# Shaping a minibinder against a Chloroflexota response regulator

The target, a response regulator transcription factor from a Chloroflexota bacterium, or possibly one domain of it, reads: MRIVVADGNRATRYGVSAALRDEPDMAIVGEAEDGYAAIRLAQDLRPDVLVVDLSLARIRGLDVIRELAAALPQIRILVFSNETRLRADAFREGAAAFVTKDSREEKLLSEIRRVTAPTHSSASIVGRAMQP

The starting binder, 81 residues long, reads: MELIDKLLKVLIEAFTKFQNGDVESIMALEKSLKENADKITDEQLDEMIEKLSKAKMDPEFKYGMRGLLELVRRIKKRNNQ

Computed backbone of the complex, before any changes:
Amino acid sequence: MRIVVADGNRATRYGVSAALRDEPDMAIVGEAEDGYAAIRLAQDLRPDVLVVDLSLARIRGLDVIRELAAALPQIRILVFSNETRLRADAFREGAAAFVTKDSREEKLLSEIRRVTAPTHSSASIVGRAMQP
Amino acid sequence: MELIDKLLKVLIEAFTKFQNGDVESIMALEKSLKENADKITDEQLDEMIEKLSKAKMDPEFKYGMRGLLELVRRIKKRNNQ
């Protein structure tokens, strides 16, 4: 999984990098400090997942989500933010997940895997019938 | 005197410098902690994380420091296999 991290805070980006350090199937391929850079890197790098903060400078996080959901719908957008009052708005704009910055790193890892996992509902009716 | 308080002070100093653009301080700290991971008990890591959770500082700052401490825990676990 190729991941872009968009957050203005260096300590947050370090913490995400540390959480992914021992995950052989995950790699950070780019980092963005503001919303303009987030959109540019998503377009240039076409990551599997964008981990995005809602308080980005230049272009706000909700606007980044809206623009990328329309232009590059294959990118899975995981919001990483403590602005929980914006949770519903983030999903409305096209986010696939919302993780708070006070959560354990296992939550971030599991949500990254969940949003990139193949879906079963549209791919196989037989496969669905065989699930427990 | 307590090792935990000394380590927390070093963590805070390194992350403060990192926020101000000094990438080498955080890289040096990470390397040192990884090389000395077995000198830190799981109980000491738990106490450091607990003290961080109660500290009056930016949540993003805490997230970075907690991430480094959890990395140390994983290295300790790997070393004991």

The site on the target includes a helical stretch from Arg10 to Arg21, flanked by Asn9 and Asp22, together with Phe80, Asn82 and the segment from Lys101 to Leu108. The binder meets it with helices 1, 2 and 4. All structures and binding changes here are computational predictions, not observations. Each candidate is made from, and compared with, the best design so far, called the parent.

## Helix 4 and its surroundings

What does M57K+Y63F+R66K do to the starting design? It scores far below it. In the parent, loop residue Met57 has no lasting target contact, Tyr63 rests against the target's Gly15, Val16, Phe80 and Lys101, and Arg66 hydrogen-bonds to the target backbone at Lys101 and Ser103. The candidate cannot be placed reliably on the target, so its contacts offer no explanation.

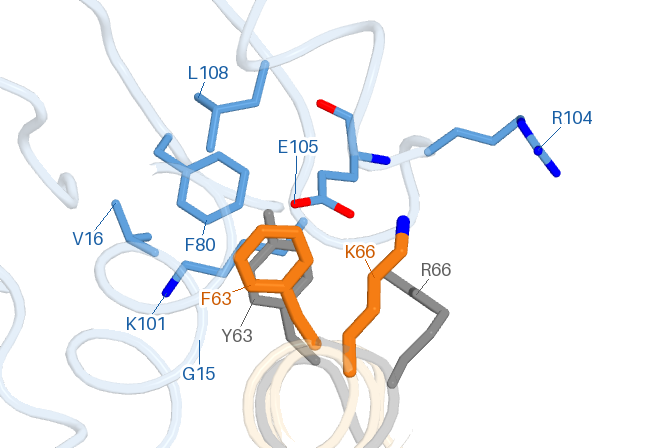
Y63F and R66K near the target's Val16, Phe80 and Lys101, with old side chains gray, new ones orange and target residues blue. Here and below, any dashes link polar atoms that lie close in one sampled model; the text counts only contacts that most of the models share.

How does G67T fare in the middle of helix 4? The modelled interface deteriorates. Gly67 only grazes the target, whereas threonine touches the target's Gly15 and hydrogen-bonds to its backbone. But the binder's Gln19 loses its bond to Ala11, Glu60 leaves Thr12, and Tyr63 trades Lys101 for Thr12. The added bulk may unsettle the surrounding fit.

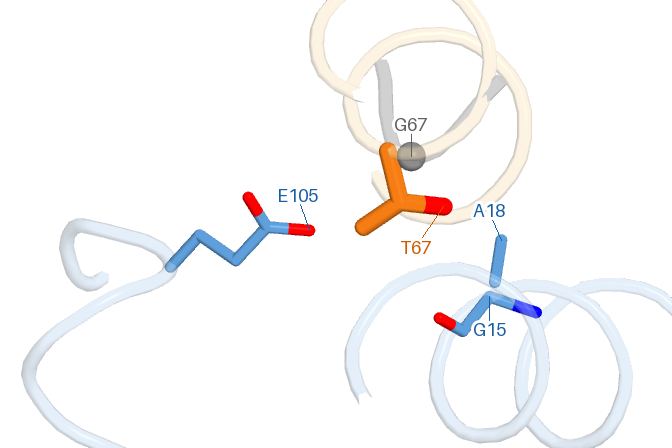
G67T beside the target's Gly15, Ala18 and Glu105.

And in company, as F18L+P59N+G67T? This candidate scores above the parent and takes its place. Leu18 keeps phenylalanine's contacts with the target's Arg10 and Tyr14, while Asn59, like proline, just brushes the target's Asn82. Thr67 again bonds to Gly15, but now the binder's Gln19 keeps its Ala11 bond and adds a backbone bond to Arg10. One or both companion replacements evidently outweigh or remove the cost of threonine, perhaps by easing the fit.

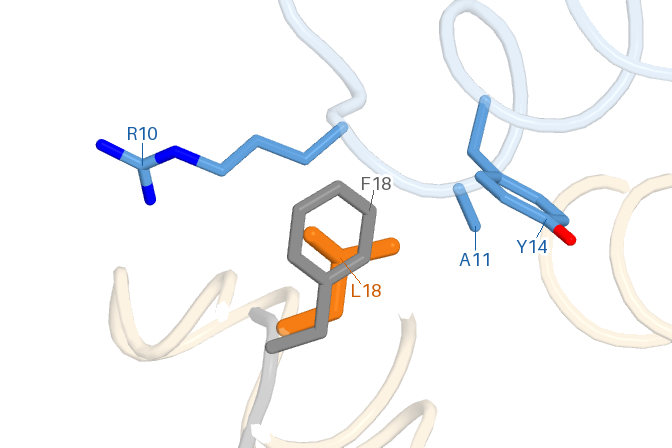
F18L beside the target's Arg10, Ala11 and Tyr14.

What follows from E60M, near the start of helix 4? Predicted affinity is far lower. Methionine still touches the target's Asn9, but loses glutamate's packing and salt bridge with Lys101. An uncharged chain cannot pair with that lysine, which probably explains the drop.

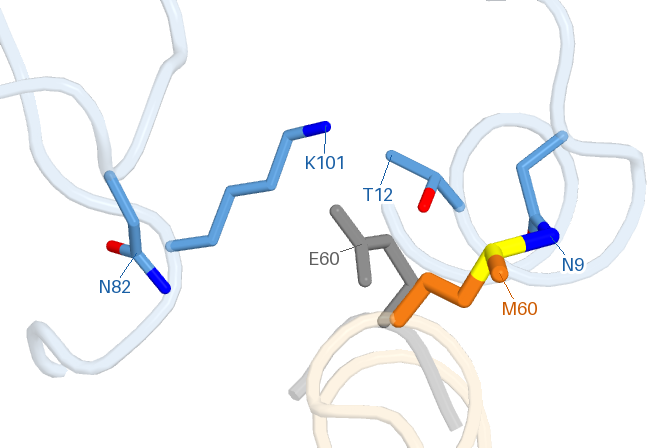
E60M among the target's Asn9, Thr12, Asn82 and Lys101.

What about a similar replacement further along, E70M? The score hardly moves, and the parent stays. Glu70 lies close to the target's Glu105, a like charge. Methionine removes that pairing but only skims Glu105 and Glu106, so any relief seems to bring little net benefit.

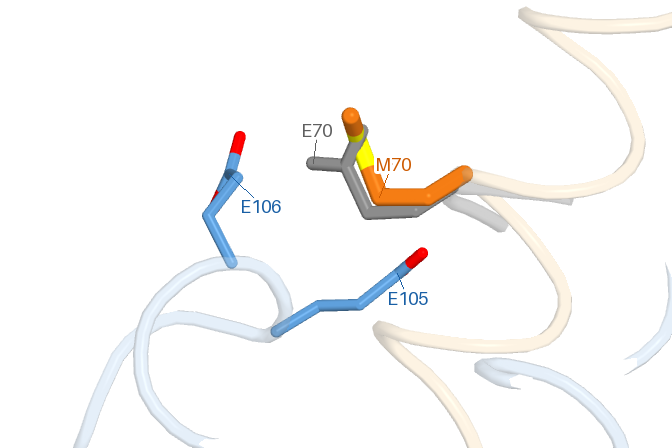
E70M near the target's Glu105 and Glu106.

What does Y63F do by itself? It is predicted to improve binding, and the candidate becomes the parent. The ring keeps the target's Gly15, Val16 and Phe80, exchanging Thr12 for Glu105. The binder's Asn59 now bonds to Asn82 and touches Lys101 and Asp102, although Arg66 loses its bonds to the target backbone. Tyrosine's hydroxyl had no steady hydrogen bond to the target, and removing it plausibly suits this largely nonpolar patch. The first candidate's setback therefore more likely involves M57K or R66K, though its parent differed.

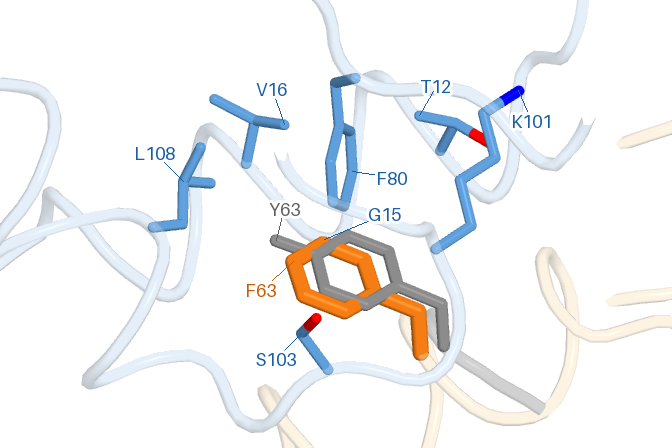
Y63F among the target's Gly15, Val16, Phe80 and Leu108.

## Around the target's Tyr14 and Phe80

Where does I26L+S53D+K56D land? It is about level with the parent, which is kept. Leu26 in helix 2 meets the target's Tyr14 as isoleucine did, Asp53 in helix 3 gains a salt bridge to the target's Arg104, and loop position 56 remains out of contact. The binder's Leu18 loses Tyr14 while Glu30 settles against it. An extra salt bridge does not guarantee a higher score.

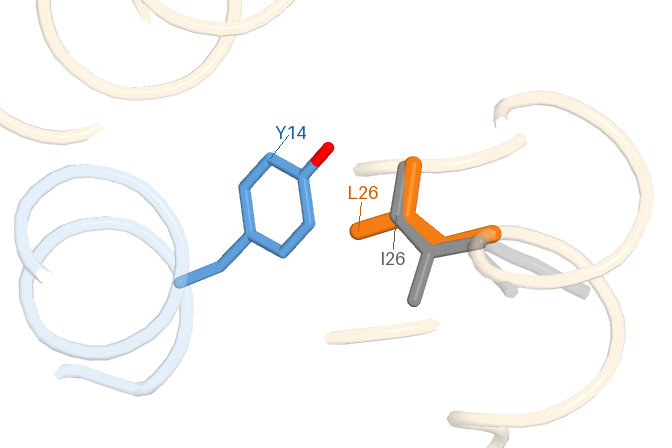
I26L beside the target's Tyr14.

How does helix 4 respond to F63W+R66Y+E70R? The candidate is inferior by the score. Trp63 keeps phenylalanine's contacts and bonds to the target's Ser103 backbone. Tyr66 gives up arginine's contact with the target's Arg104, and Arg70 pairs with Glu105 but approaches the like-charged Arg104. The binder's Asn59 also loses Asn82, Lys101 and Asp102. These costs may outweigh the new bonds, though no single replacement can be blamed.

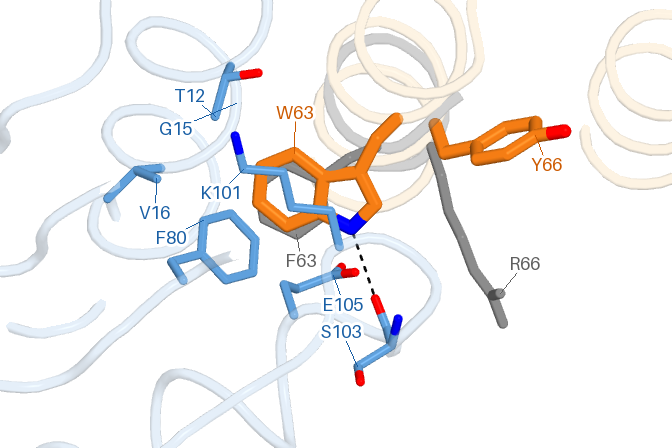
F63W and R66Y near the target's Val16, Phe80, Ser103 and Glu105.

What happens with E30R in helix 2? The modelled interface deteriorates sharply. Glu30 hydrogen-bonds to the target's Tyr14 and forms a salt bridge with Arg21. Arginine loses both and sets a positive charge against Arg21, probably turning attraction into repulsion.

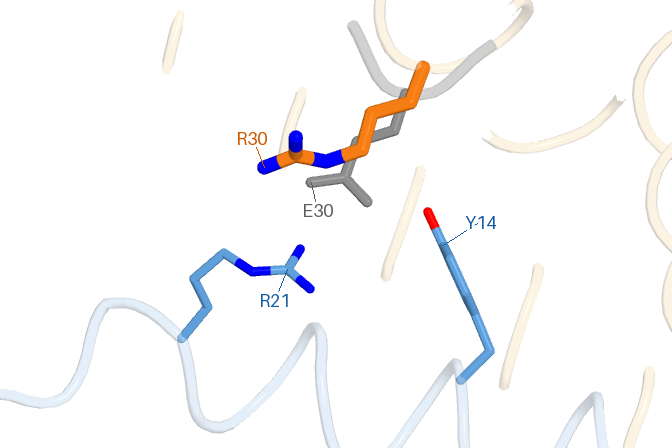
E30R beside the target's Tyr14 and Arg21.

How does G64S+L68F+R78H compare? It scores below the parent. Where glycine made only glancing contact, Ser64 bonds to the target's Ala11 backbone, and Phe68 meets Tyr14 as leucine did. His78, however, loses arginine's salt bridge to the target's Asp22. The binder's Gln19 also loses its bond to Asn9, and Thr67 its packing on Gly15. Crowding, the missing charge or both could be responsible.

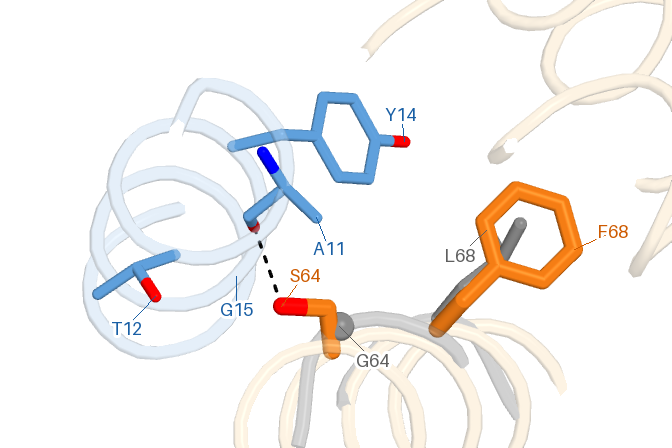
G64S and L68F along the target's Ala11, Tyr14 and Gly15.

What comes of I26V+F61Q+F63W? Predicted affinity is lower. Val26 still reaches the target's Tyr14, and Gln61 grazes Ala11 as phenylalanine did. Trp63 extends to the target's Lys101 and Leu108 and bonds to the Ser103 backbone, yet the binder's Asn59 again loses its partners. Both tryptophan candidates share that loss, suggesting that the larger ring displaces the start of helix 4.

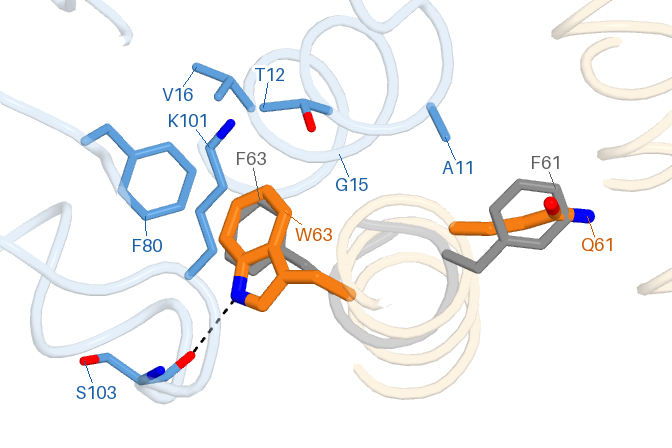
F63W and F61Q near the target's Ala11, Val16, Phe80 and Lys101.

What is the effect of L18Y+Q19R+L71E? It is predicted to impair binding severely. Tyr18 retains the target's Arg10 and Tyr14, and Glu71, replacing a leucine that lay against Arg21, forms a salt bridge with it while nearing the negative Asp22. Arg19 forfeits glutamine's hydrogen bonds to the target's Asn9, Arg10 and Ala11. That network is the likeliest loss to matter, although the replacement is not tested alone.

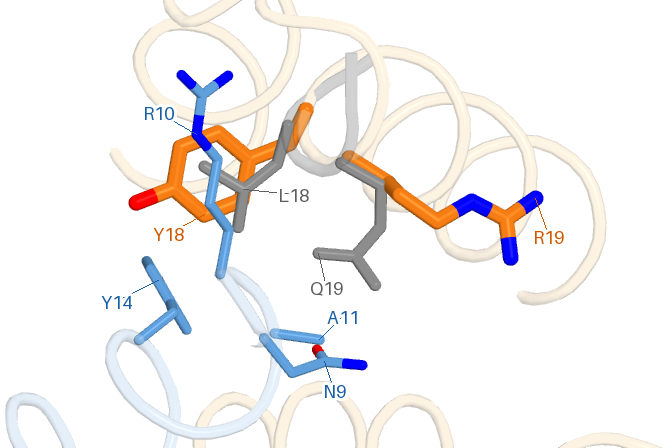
L18Y and Q19R near the target's Asn9, Arg10, Ala11 and Tyr14.

## The binder's surface and the target's Arg104

What does K54N do in helix 3? Predicted affinity is essentially unchanged, so the parent remains. Neither lysine nor asparagine holds any contact with the target, which fits the indifference.

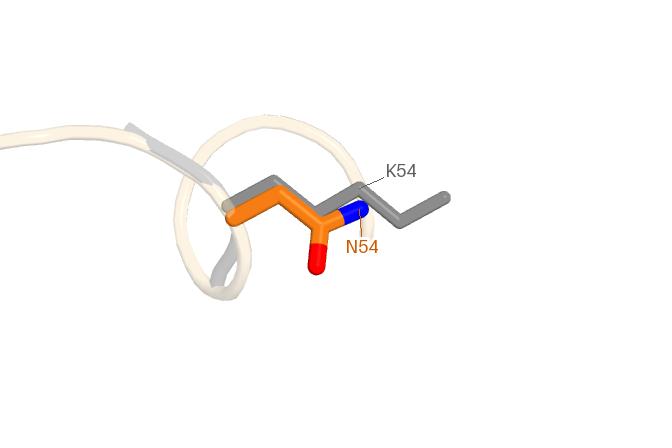
K54N, with no target residue near enough to draw.

And K39F in helix 2? It too scores about the same and is left behind. Neither side chain engages the target, so the new ring adds hydrophobic surface without a partner across the interface.

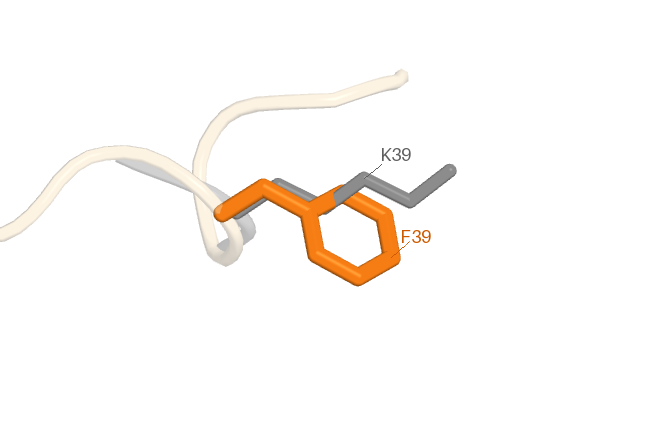
K39F, with no target residue within drawing range.

How does E70D turn out? The modelled interface is no better or worse overall, and Glu70 stays. Aspartate gains a salt bridge to the target's Arg104 but sits near both Glu105 and Glu106, and the binder's Phe63 loses Glu105. Gains and costs may cancel on this patch of mixed charge.

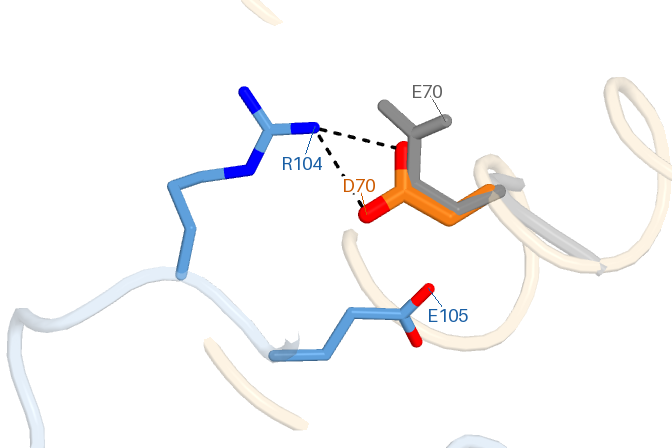
E70D beside the target's Arg104 and Glu105.

## The flanks at the target's Arg21 and Lys101

What results from L18G+E30F+E60Y? The candidate is far inferior by the score. No dependable binding arrangement emerges, so only the old contacts can guide us. The replacements remove the leucine lying on the target's Arg10 and Tyr14 and the glutamates paired with Arg21 and Lys101. Replacing either glutamate alone has already been costly.

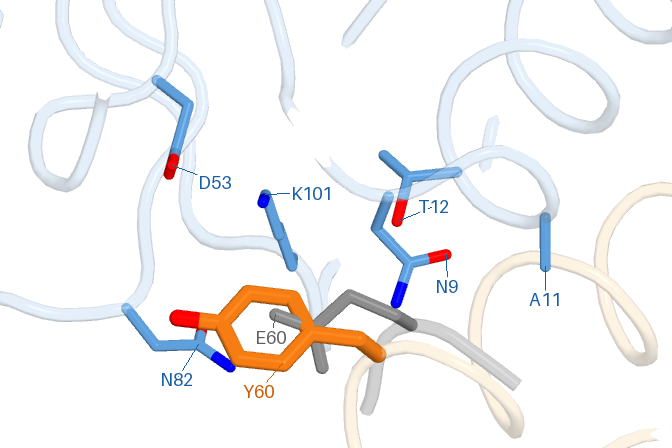
E60Y near the target's Asn9, Asn82 and Lys101.

Where does N59S+L68K+R78Y leave the design? Predicted affinity is much lower. Ser59 keeps asparagine's bond to the target's Asn82 but no longer touches Lys101 or Asp102. Lys68 retains leucine's contact with the target's Tyr14 and adds a hydrogen bond, but brings positive charge close to Arg21. Tyr78 abandons the salt bridge to Asp22. Any of these losses or the charge conflict may contribute.

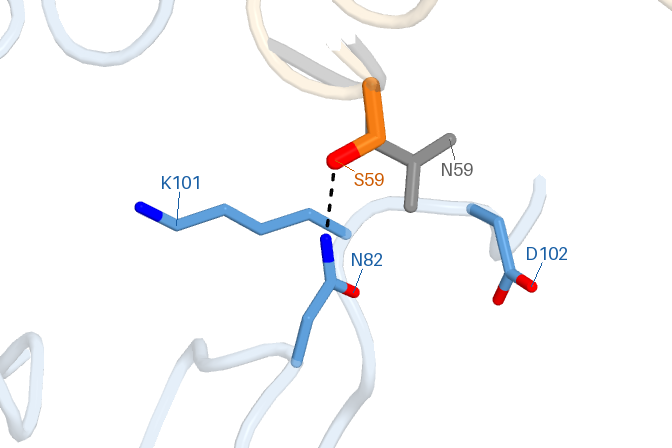
N59S beside the target's Asn82, Lys101 and Asp102.

And F15V+E30R+E60Q? It scores far below the parent, and its position on the target is too uncertain to read new contacts. Valine shrinks the side chain that covered the target's Ala11 and Tyr14, Arg30 repeats the charge reversal, and Gln60 lacks the charge to pair with Lys101. E30R alone causes a large drop, so the others' shares are unknown.

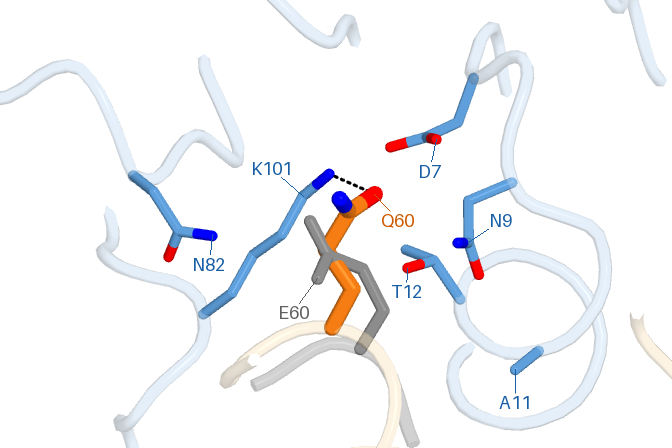
E60Q near the target's Asn9, Thr12, Asn82 and Lys101.

## What this surface asks of a binder

The best design carries F18L+P59N+Y63F+G67T. It scores far above the start, and its interface is predicted with confidence.

Its sequence is: MELIDKLLKVLIEAFTKLQNGDVESIMALEKSLKENADKITDEQLDEMIEKLSKAKMDNEFKFGMRTLLELVRRIKKRNNQ

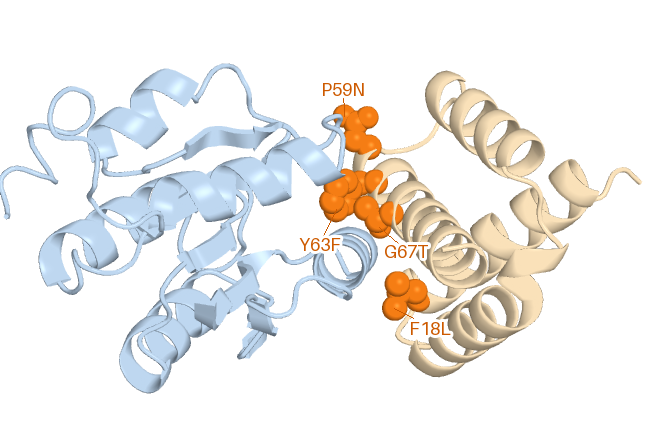
The final complex, with the target pale blue, the binder pale orange and side chains that differ from the start as orange spheres.

The predictions most clearly favor acidic binder residues at 30 and 60, facing the target's Arg21 and Lys101, and phenylalanine at 63 against Gly15, Val16 and Phe80. The binder's nonpolar Phe15, Leu18, Ile26 and Leu68 surround the target's Tyr14, while Gln19 bonds to Asn9 through Ala11, Asn59 bonds to Asn82, and Arg74 and Arg78 pair with Asp22. Their individual worth is less certain, since none is varied alone. Thr67 helps form the best design but scores lower without its companions.

Binder positions 39, 54 and 70 tolerate the single replacements tried. The predictions argue against positive charge near the target's Arg21, against neutralizing Glu60 and, more tentatively, against tryptophan at 63 or giving up Gln19 or Arg78. They favor keeping the surrounding contacts intact over adding one more bond at their expense.